# A minibinder against the loops of a sea star SRCR domain

A surface made mostly of loops, with carboxylates and amides surrounding a little exposed hydrocarbon, asks a binder to bury nonpolar area without stranding polar groups. That is the problem at this site on the SRCR domain of a scavenger receptor cysteine-rich domain superfamily protein from Patiria pectinifera. All structures and binding outcomes here are predicted, not measured.

Target sequence: VRLVGGNTHIEGRVEVFNNGQWGSICPESWDAKDAEVACRQLGNYPLAEGDCCPQFPADVGVVLDNVVCTGNESRIQDCAHQDWGVVDCSGGQAAGAKCQ

Starting minibinder, 93 residues: SREADRAVRRMKREFPKKSKAIMAEMRALSRRKGASREEKKYFSEIGSLREFILQLLELADRAGGALKERFLRVIRRNHRKIVRDVRIARRLA

Modelled complex:
């Protein structure tokens, strides 16, 4: 995982690596539990208080939809999600996270 | 809540059977001679949504509190997408 386009390397659009390429995540179902997992995966960072889930332009393709983490997962890929590449996502935005 | 518990149990009982019938109908539509690429795409999308909802129902059944409610909200949103997609697919046929 990486965070792109934020003010620091621990804030930005959440991108996941699959099949040789980076892709983004549809923000429709995205919330604090998912962002917690992303921050943990990035480098064991806690999620920043008060600012759960900024959205960013989807500059890379959206590759995951309906990511729904319990919060206990080690990686975003281990959360419930629709199959890679199965995406019904509009609006040109992607899921983001702000770690601390 | 007790409402969320009842809703999840009801869907676990009812959704697999009802959606299986929907999948059979959508498969038949997608395999018609002359079926468009768009019609076939709806079958694929509906199938993906069905499998995801089945997975979430198992997770929601075992979850409690706010987590169960979150899974139920996501389940309901995606179920509405299935209903929408089925209506469109039927219209295209």
């Amino acid at each position: 995982v990486r965070l792109v386009g934020g003010n620091t390397h621990i804030e930005g659009r959440v991108e996941v690596f699959n099949n040789g390429q980076w892709g983004s995540i549809c923000p429709e179902s995205w919330d604090a539990k998912d962002a917690e997992v992303a921050c943990r995966q990035l480098g064991n960072y806690p999620l920043a208080e008060g600012d759960c889930c900024p959205q960013f332009p989807a500059d890379v393709g959206v590759v995951l939809d309906n990511v729904v983490c319990t919060g206990n997962e080690s990686r975003i890929q281990d959360c419930a999600h629709q199959d890679w590449g199965v995406v019904d996502c509009s609006g040109g935005q992607a899921a983001g996270a702000k770690c601390q | 809540s007790r409402e969320a518990d009842r809703a999840v149990r009801r869907m676990k009982r009812e959704f697999p059977k009802k959606s299986k019938a929907i999948m059979a109908e959508m498969r038949a539509l997608s395999r018609r001679k002359g079926a468009s690429r768009e019609e076939k795409k709806y079958f694929s999308e509906i199938g993906s949504l069905r499998e995801f909802i089945l997975q979430l129902l198992e997770l929601a059944d075992r979850a409690g509190g706010a987590l169960k409610e979150r899974f139920l909200r996501v389940i309901r949103r995606n179920h509405r997408k299935i209903v929408r997609d089925v209506r469109i697919a039927r219209r295209l046929a």

The binder meets the target with helices 2 and 3. Each candidate is built on and compared with the baseline, the best design so far. Target residues are labelled as such; all others are the binder's.

## Helix 2 and its helix 3 neighbours

Against the target, the E45→Q/F52→L candidate is predicted to perform far better than the starting baseline. On helix 2, E45 holds a negative charge near target D88, whereas neutral Q45 only grazes that area. L52 keeps the phenylalanine's contacts with target N66, A80, H81 and Q82, while L56 newly meets target V68 and F71 reaches target T70. Relieved repulsion and a closer fit may both contribute. Both replacements enter the baseline.

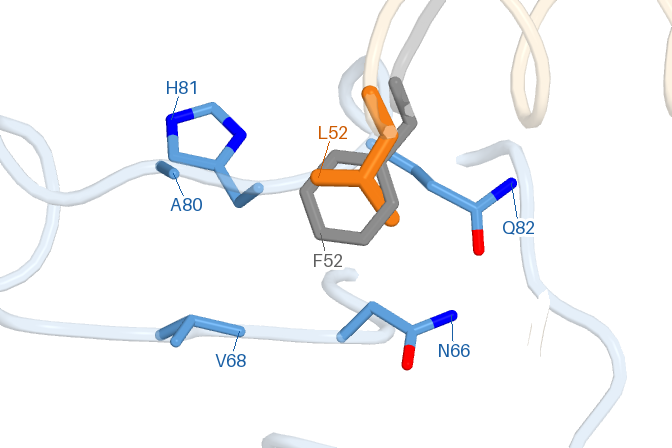
F52→L, with the old side chain gray, the new one orange, and target N66, V68, A80, H81 and Q82 blue. Each close-up shows one of several predicted models, with close polar atoms joined by dashes; the description keeps to bonds found in a majority of the models.

L52→M/L59→V vs. the baseline: far weaker in prediction. No reliable complex emerges. Flexible methionine may fill the leucine's place less well, and β-branched valine may strain helix 2 where L59 only brushes target A80.

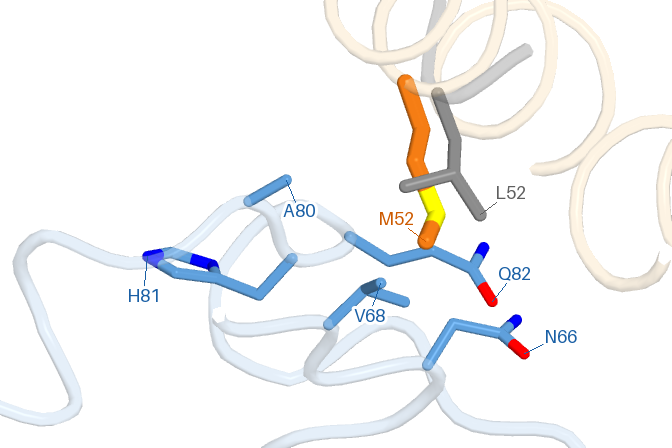
L52→M beside target N66, A80, H81 and Q82.

My read on L59→M/R70→A: probably a large loss in predicted affinity. The binding mode is unresolved. In the baseline, R70 on helix 3 forms salt bridges with target D31 and D34, hydrogen-bonds to the backbone of target S29 and C69, and lies against target V68. Alanine's methyl cannot supply that network.

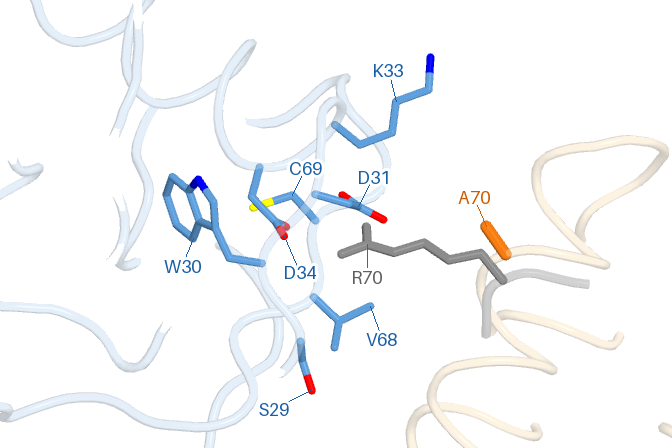
R70→A beside target S29, D31, D34 and C69.

With S48→F/L67→R, modelled binding weakens sharply, leaving no dependable pose. Phenylalanine cannot make the hydrogen bond from S48, on helix 2, to target Q82. On helix 3, arginine puts a charge where L67 rests on target T70.

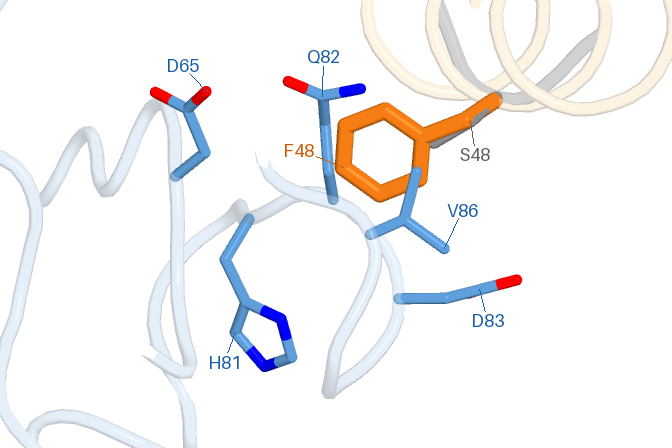
S48→F laid onto the baseline pose, near target Q82, D83 and V86.

The binder bearing S48→R/R77→Q is expected to engage far less tightly than the baseline. Its placement is uncertain, but arginine may be too bulky for the serine's spot, and glutamine may fall short of target E28 and S29, which R77 reaches from helix 3.

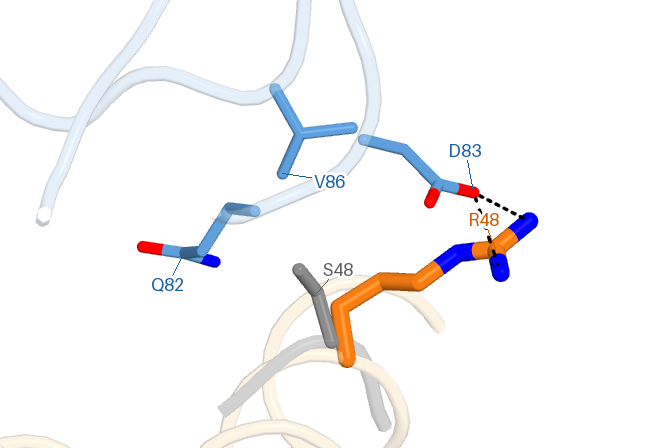
S48→R beside target Q82, D83 and V86.

## The periphery of the interface

The E14→K/S44→R candidate performs better than the baseline in prediction. Neither position, on helices 1 and 2 respectively, holds a steady target contact before or after, and L52 loses touch with target Q82. The contacts do not explain the gain, though added positive charge may suit this acidic site at a distance. Both replacements join the baseline.

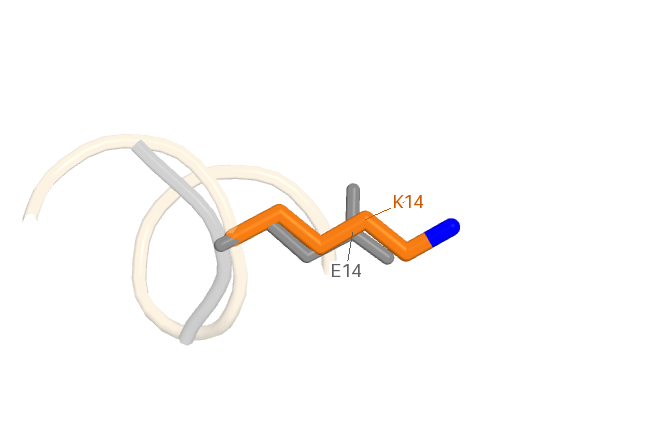
E14→K, with no target residue near enough to draw.

## The target's carboxylates and amides

R70→K/K81→I vs. the baseline: much weaker, as modelled. K70 retains the salt bridges to target D31 and D34 and the backbone bond to target C69, but lets go of target S29 and V68. Farther along helix 3, I81 forfeits the salt bridge to target E28. A new hydrogen bond from R77 to target N66 apparently cannot compensate.

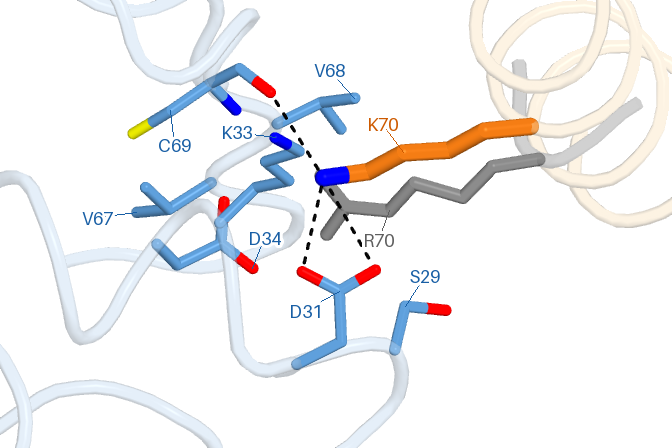
R70→K beside target S29, D31, D34 and C69.

I read R70→Q/R84→P as a probable large drop in computed affinity. No trustworthy pose results. The replacements remove the charges that pair with target D31, D34 and D88, and proline may also distort helix 3.

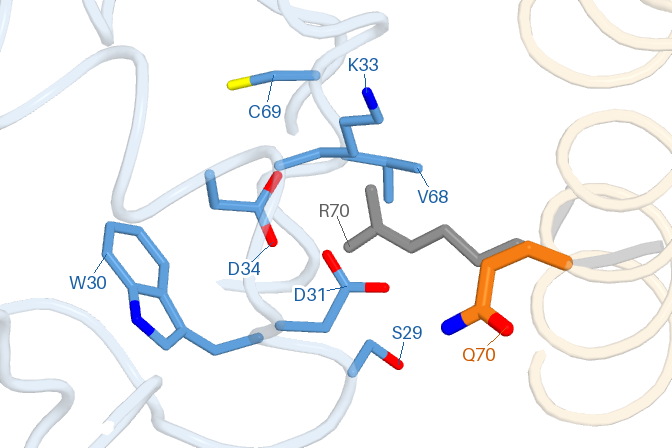
R70→Q overlaid on the baseline pose, near target D31 and D34.

With L52→P/N78→D, predicted binding falls steeply, and the complex is ill defined. Proline likely disrupts helix 2 at a central packing position. Aspartate replaces the helix 3 amide that hydrogen-bonds to target N66, bringing negative charge to an acidic surface.

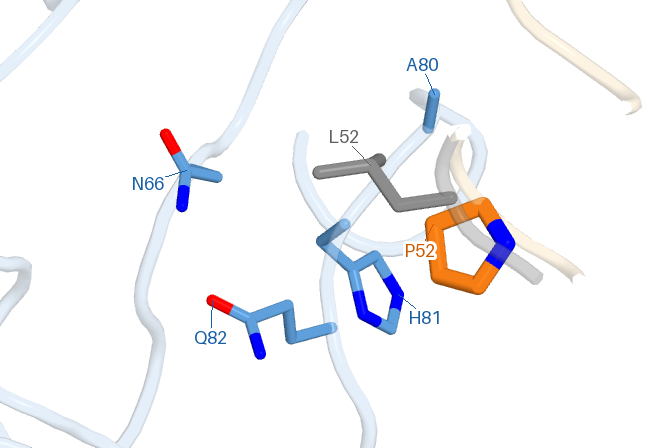
L52→P set on the baseline pose, near target N66, A80, H81 and Q82.

The binder bearing K12→R/Q45→R is modelled to engage less tightly than the baseline. Q45, which in this baseline hydrogen-bonds to target Q82, gives way to an arginine salt-bridged to target D88, and L52 regains target Q82. Position 12, on helix 1, stays out of steady contact. The contacts leave the loss unexplained, although an exposed salt bridge may not repay its desolvation cost.

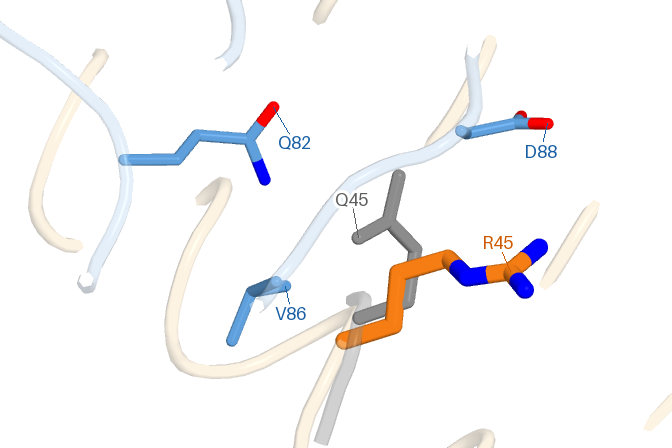
Q45→R beside target Q82, V86 and D88.

Against the target, S48→Y/N78→A is predicted to fare far worse than the baseline, with no settled pose. S48 fits against target Q82 and V86, where a tyrosine ring probably lacks room, and alanine cannot hydrogen-bond to target N66.

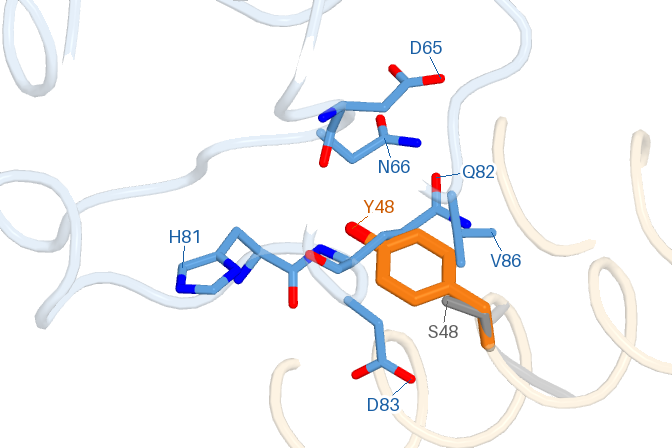
S48→Y laid onto the baseline pose, near target Q82, D83 and V86.

S48→H/R84→S vs. the baseline: far weaker by computation. The geometry is uncertain. Histidine can hydrogen-bond but, like the other replacements for S48, is much larger than serine. Losing the R84 salt bridge to target D88 could equally matter.

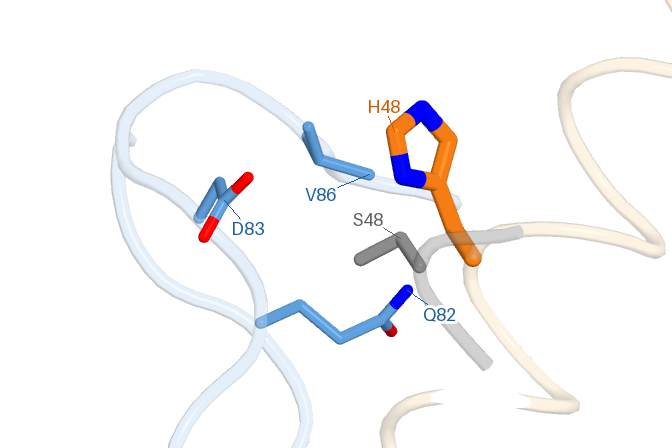
S48→H beside target Q82, D83 and V86.

## Around target D31, V68 and A80

My read on Q55→Y/R70→L: probably a major loss in modelled affinity. No convincing complex forms. Tyrosine enlarges a helix 2 side chain resting on target A80, while leucine offers nothing polar to target D31 and D34.

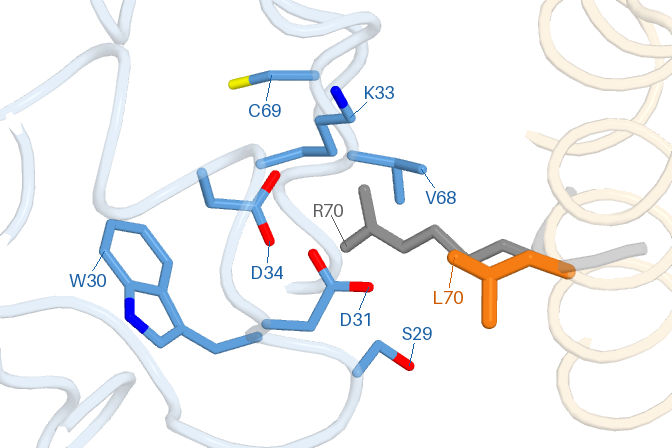
R70→L overlaid on the baseline pose, near target D31, D34 and V68.

With L67→F/R70→L, expected binding weakens greatly, and the pose is again unresolved. A larger hydrophobe beside target T70 does not appear to make up for the arginine's polar network, and may itself fit poorly.

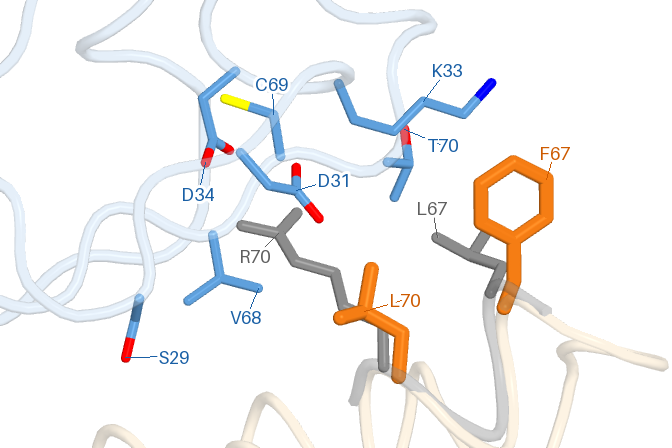
R70→L and L67→F set on the baseline pose, near target D31, D34 and T70.

The binder bearing R70→E/V74→M is predicted to hold far less tightly than the baseline. It finds no reliable placement. Glutamate likely repels target D31 and D34, and methionine may crowd target V68, where the compact V74 sits.

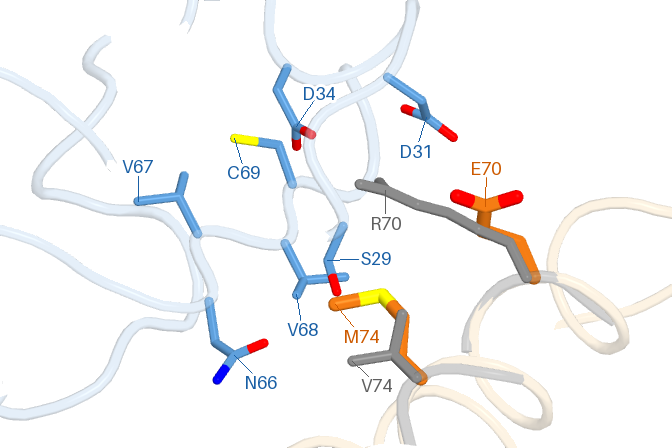
R70→E and V74→M beside target D31, D34 and V68.

The M26→D/Q55→H candidate performs worse than the baseline in prediction. H55 keeps the contact with target A80 and L52 regains target Q82, but F71 leaves target T70. Position 26 has no steady target contact either way. The cause is unclear; aspartate might destabilize helix 1.

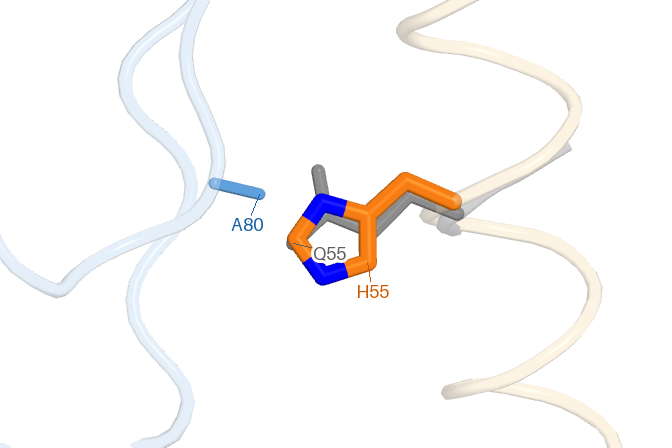
Q55→H beside target A80.

R70→I/R77→N vs. the baseline: much weaker, as computed, with no clear binding mode. Isoleucine cannot pair with the target's aspartates, and short, neutral asparagine cannot keep the salt bridge that R77 makes with target E28 in this baseline.

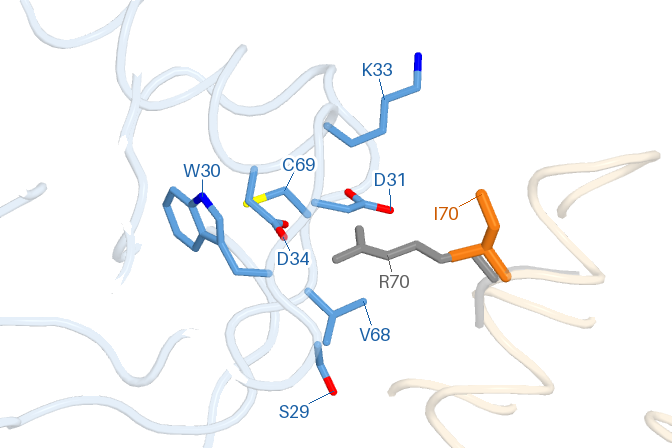
R70→I laid onto the baseline pose, near target S29, D31 and D34.

I read F71→L/N78→Q as a probable large loss in predicted affinity. On helix 3, the F71 ring covers target V68 and T70, whereas leucine only skims the valine. Q78 still hydrogen-bonds to target N66. R70 shifts toward target K33, losing its backbone bond to target S29 and its packing against target D31 and V68, while D85 nears the like-charged target D88. The pair seems to unseat the helix.

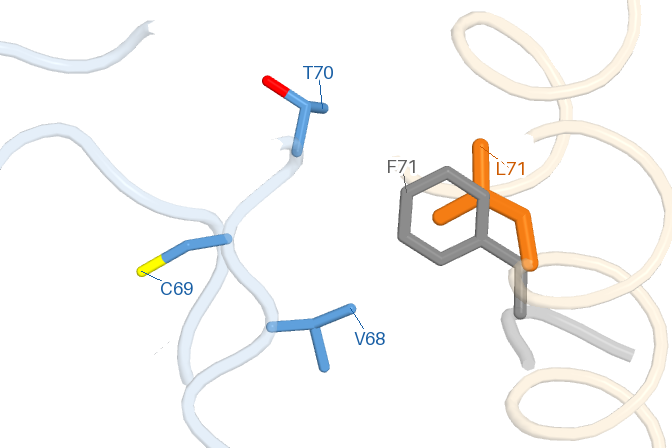
F71→L beside target V68, C69 and T70.

With L67→Q/R70→K, modelled binding weakens. K70 holds only target D31. Q67 trades packing for a hydrogen bond to the backbone of target T70, and R77 gains one to target N66. The loss is milder than with R70→K/K81→I, perhaps because K81 remains or Q67 helps.

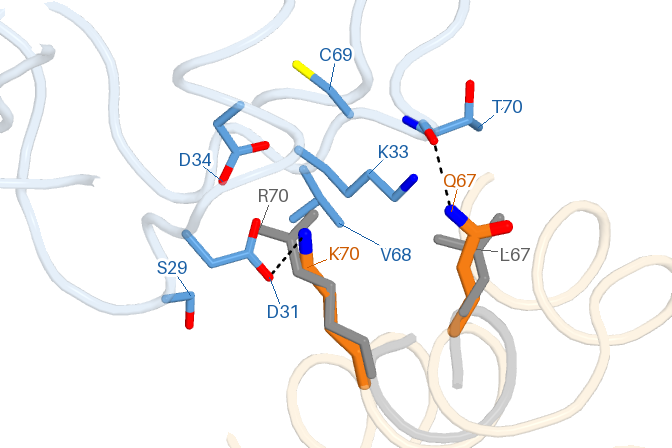
R70→K and L67→Q beside target D31, D34, C69 and T70.

## The interface as a whole

The best design carries E14→K/S44→R/E45→Q/F52→L and is predicted to bind far better than the start.

Final sequence: SREADRAVRRMKRKFPKKSKAIMAEMRALSRRKGASREEKKYFRQIGSLRELILQLLELADRAGGALKERFLRVIRRNHRKIVRDVRIARRLA

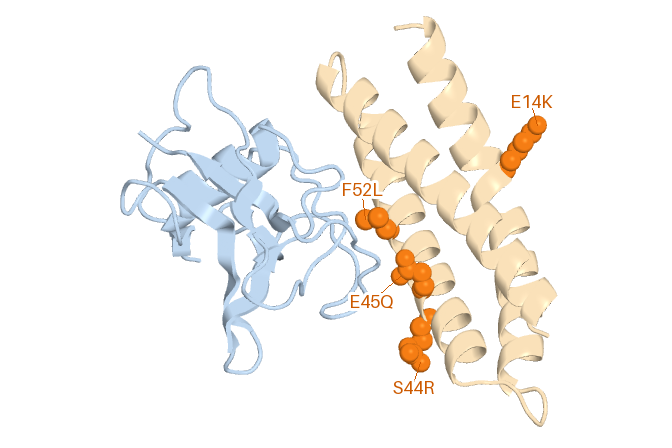
The final complex, target pale blue and binder pale orange, with side chains that differ from the start as orange spheres.

Because the replacements come in pairs, preferences at single positions are inferences. On helix 2, the predictions favor neutral Q45 and small S48 hydrogen-bonding to target Q82, with L49 alongside, L52 against target N66, A80 and H81, and Q55 on target A80. They favor hydrophobic cover over target V68 and T70 from L56, L67, V74 and the aromatic F71.

On helix 3, they favor arginine at 70, whose guanidinium reaches both carboxylates and backbone; every candidate replacing it ranks lower, even with lysine. They also favor N78 facing target N66, R77 and K81 facing target E28, and R84 facing target D88. Peripheral positive charge may help, but arginine at 45, 48 or 67 appears only in lower-ranked candidates. The predictions argue against acidic side chains near the target's carboxylates, bulk at 48, and proline in either binding helix.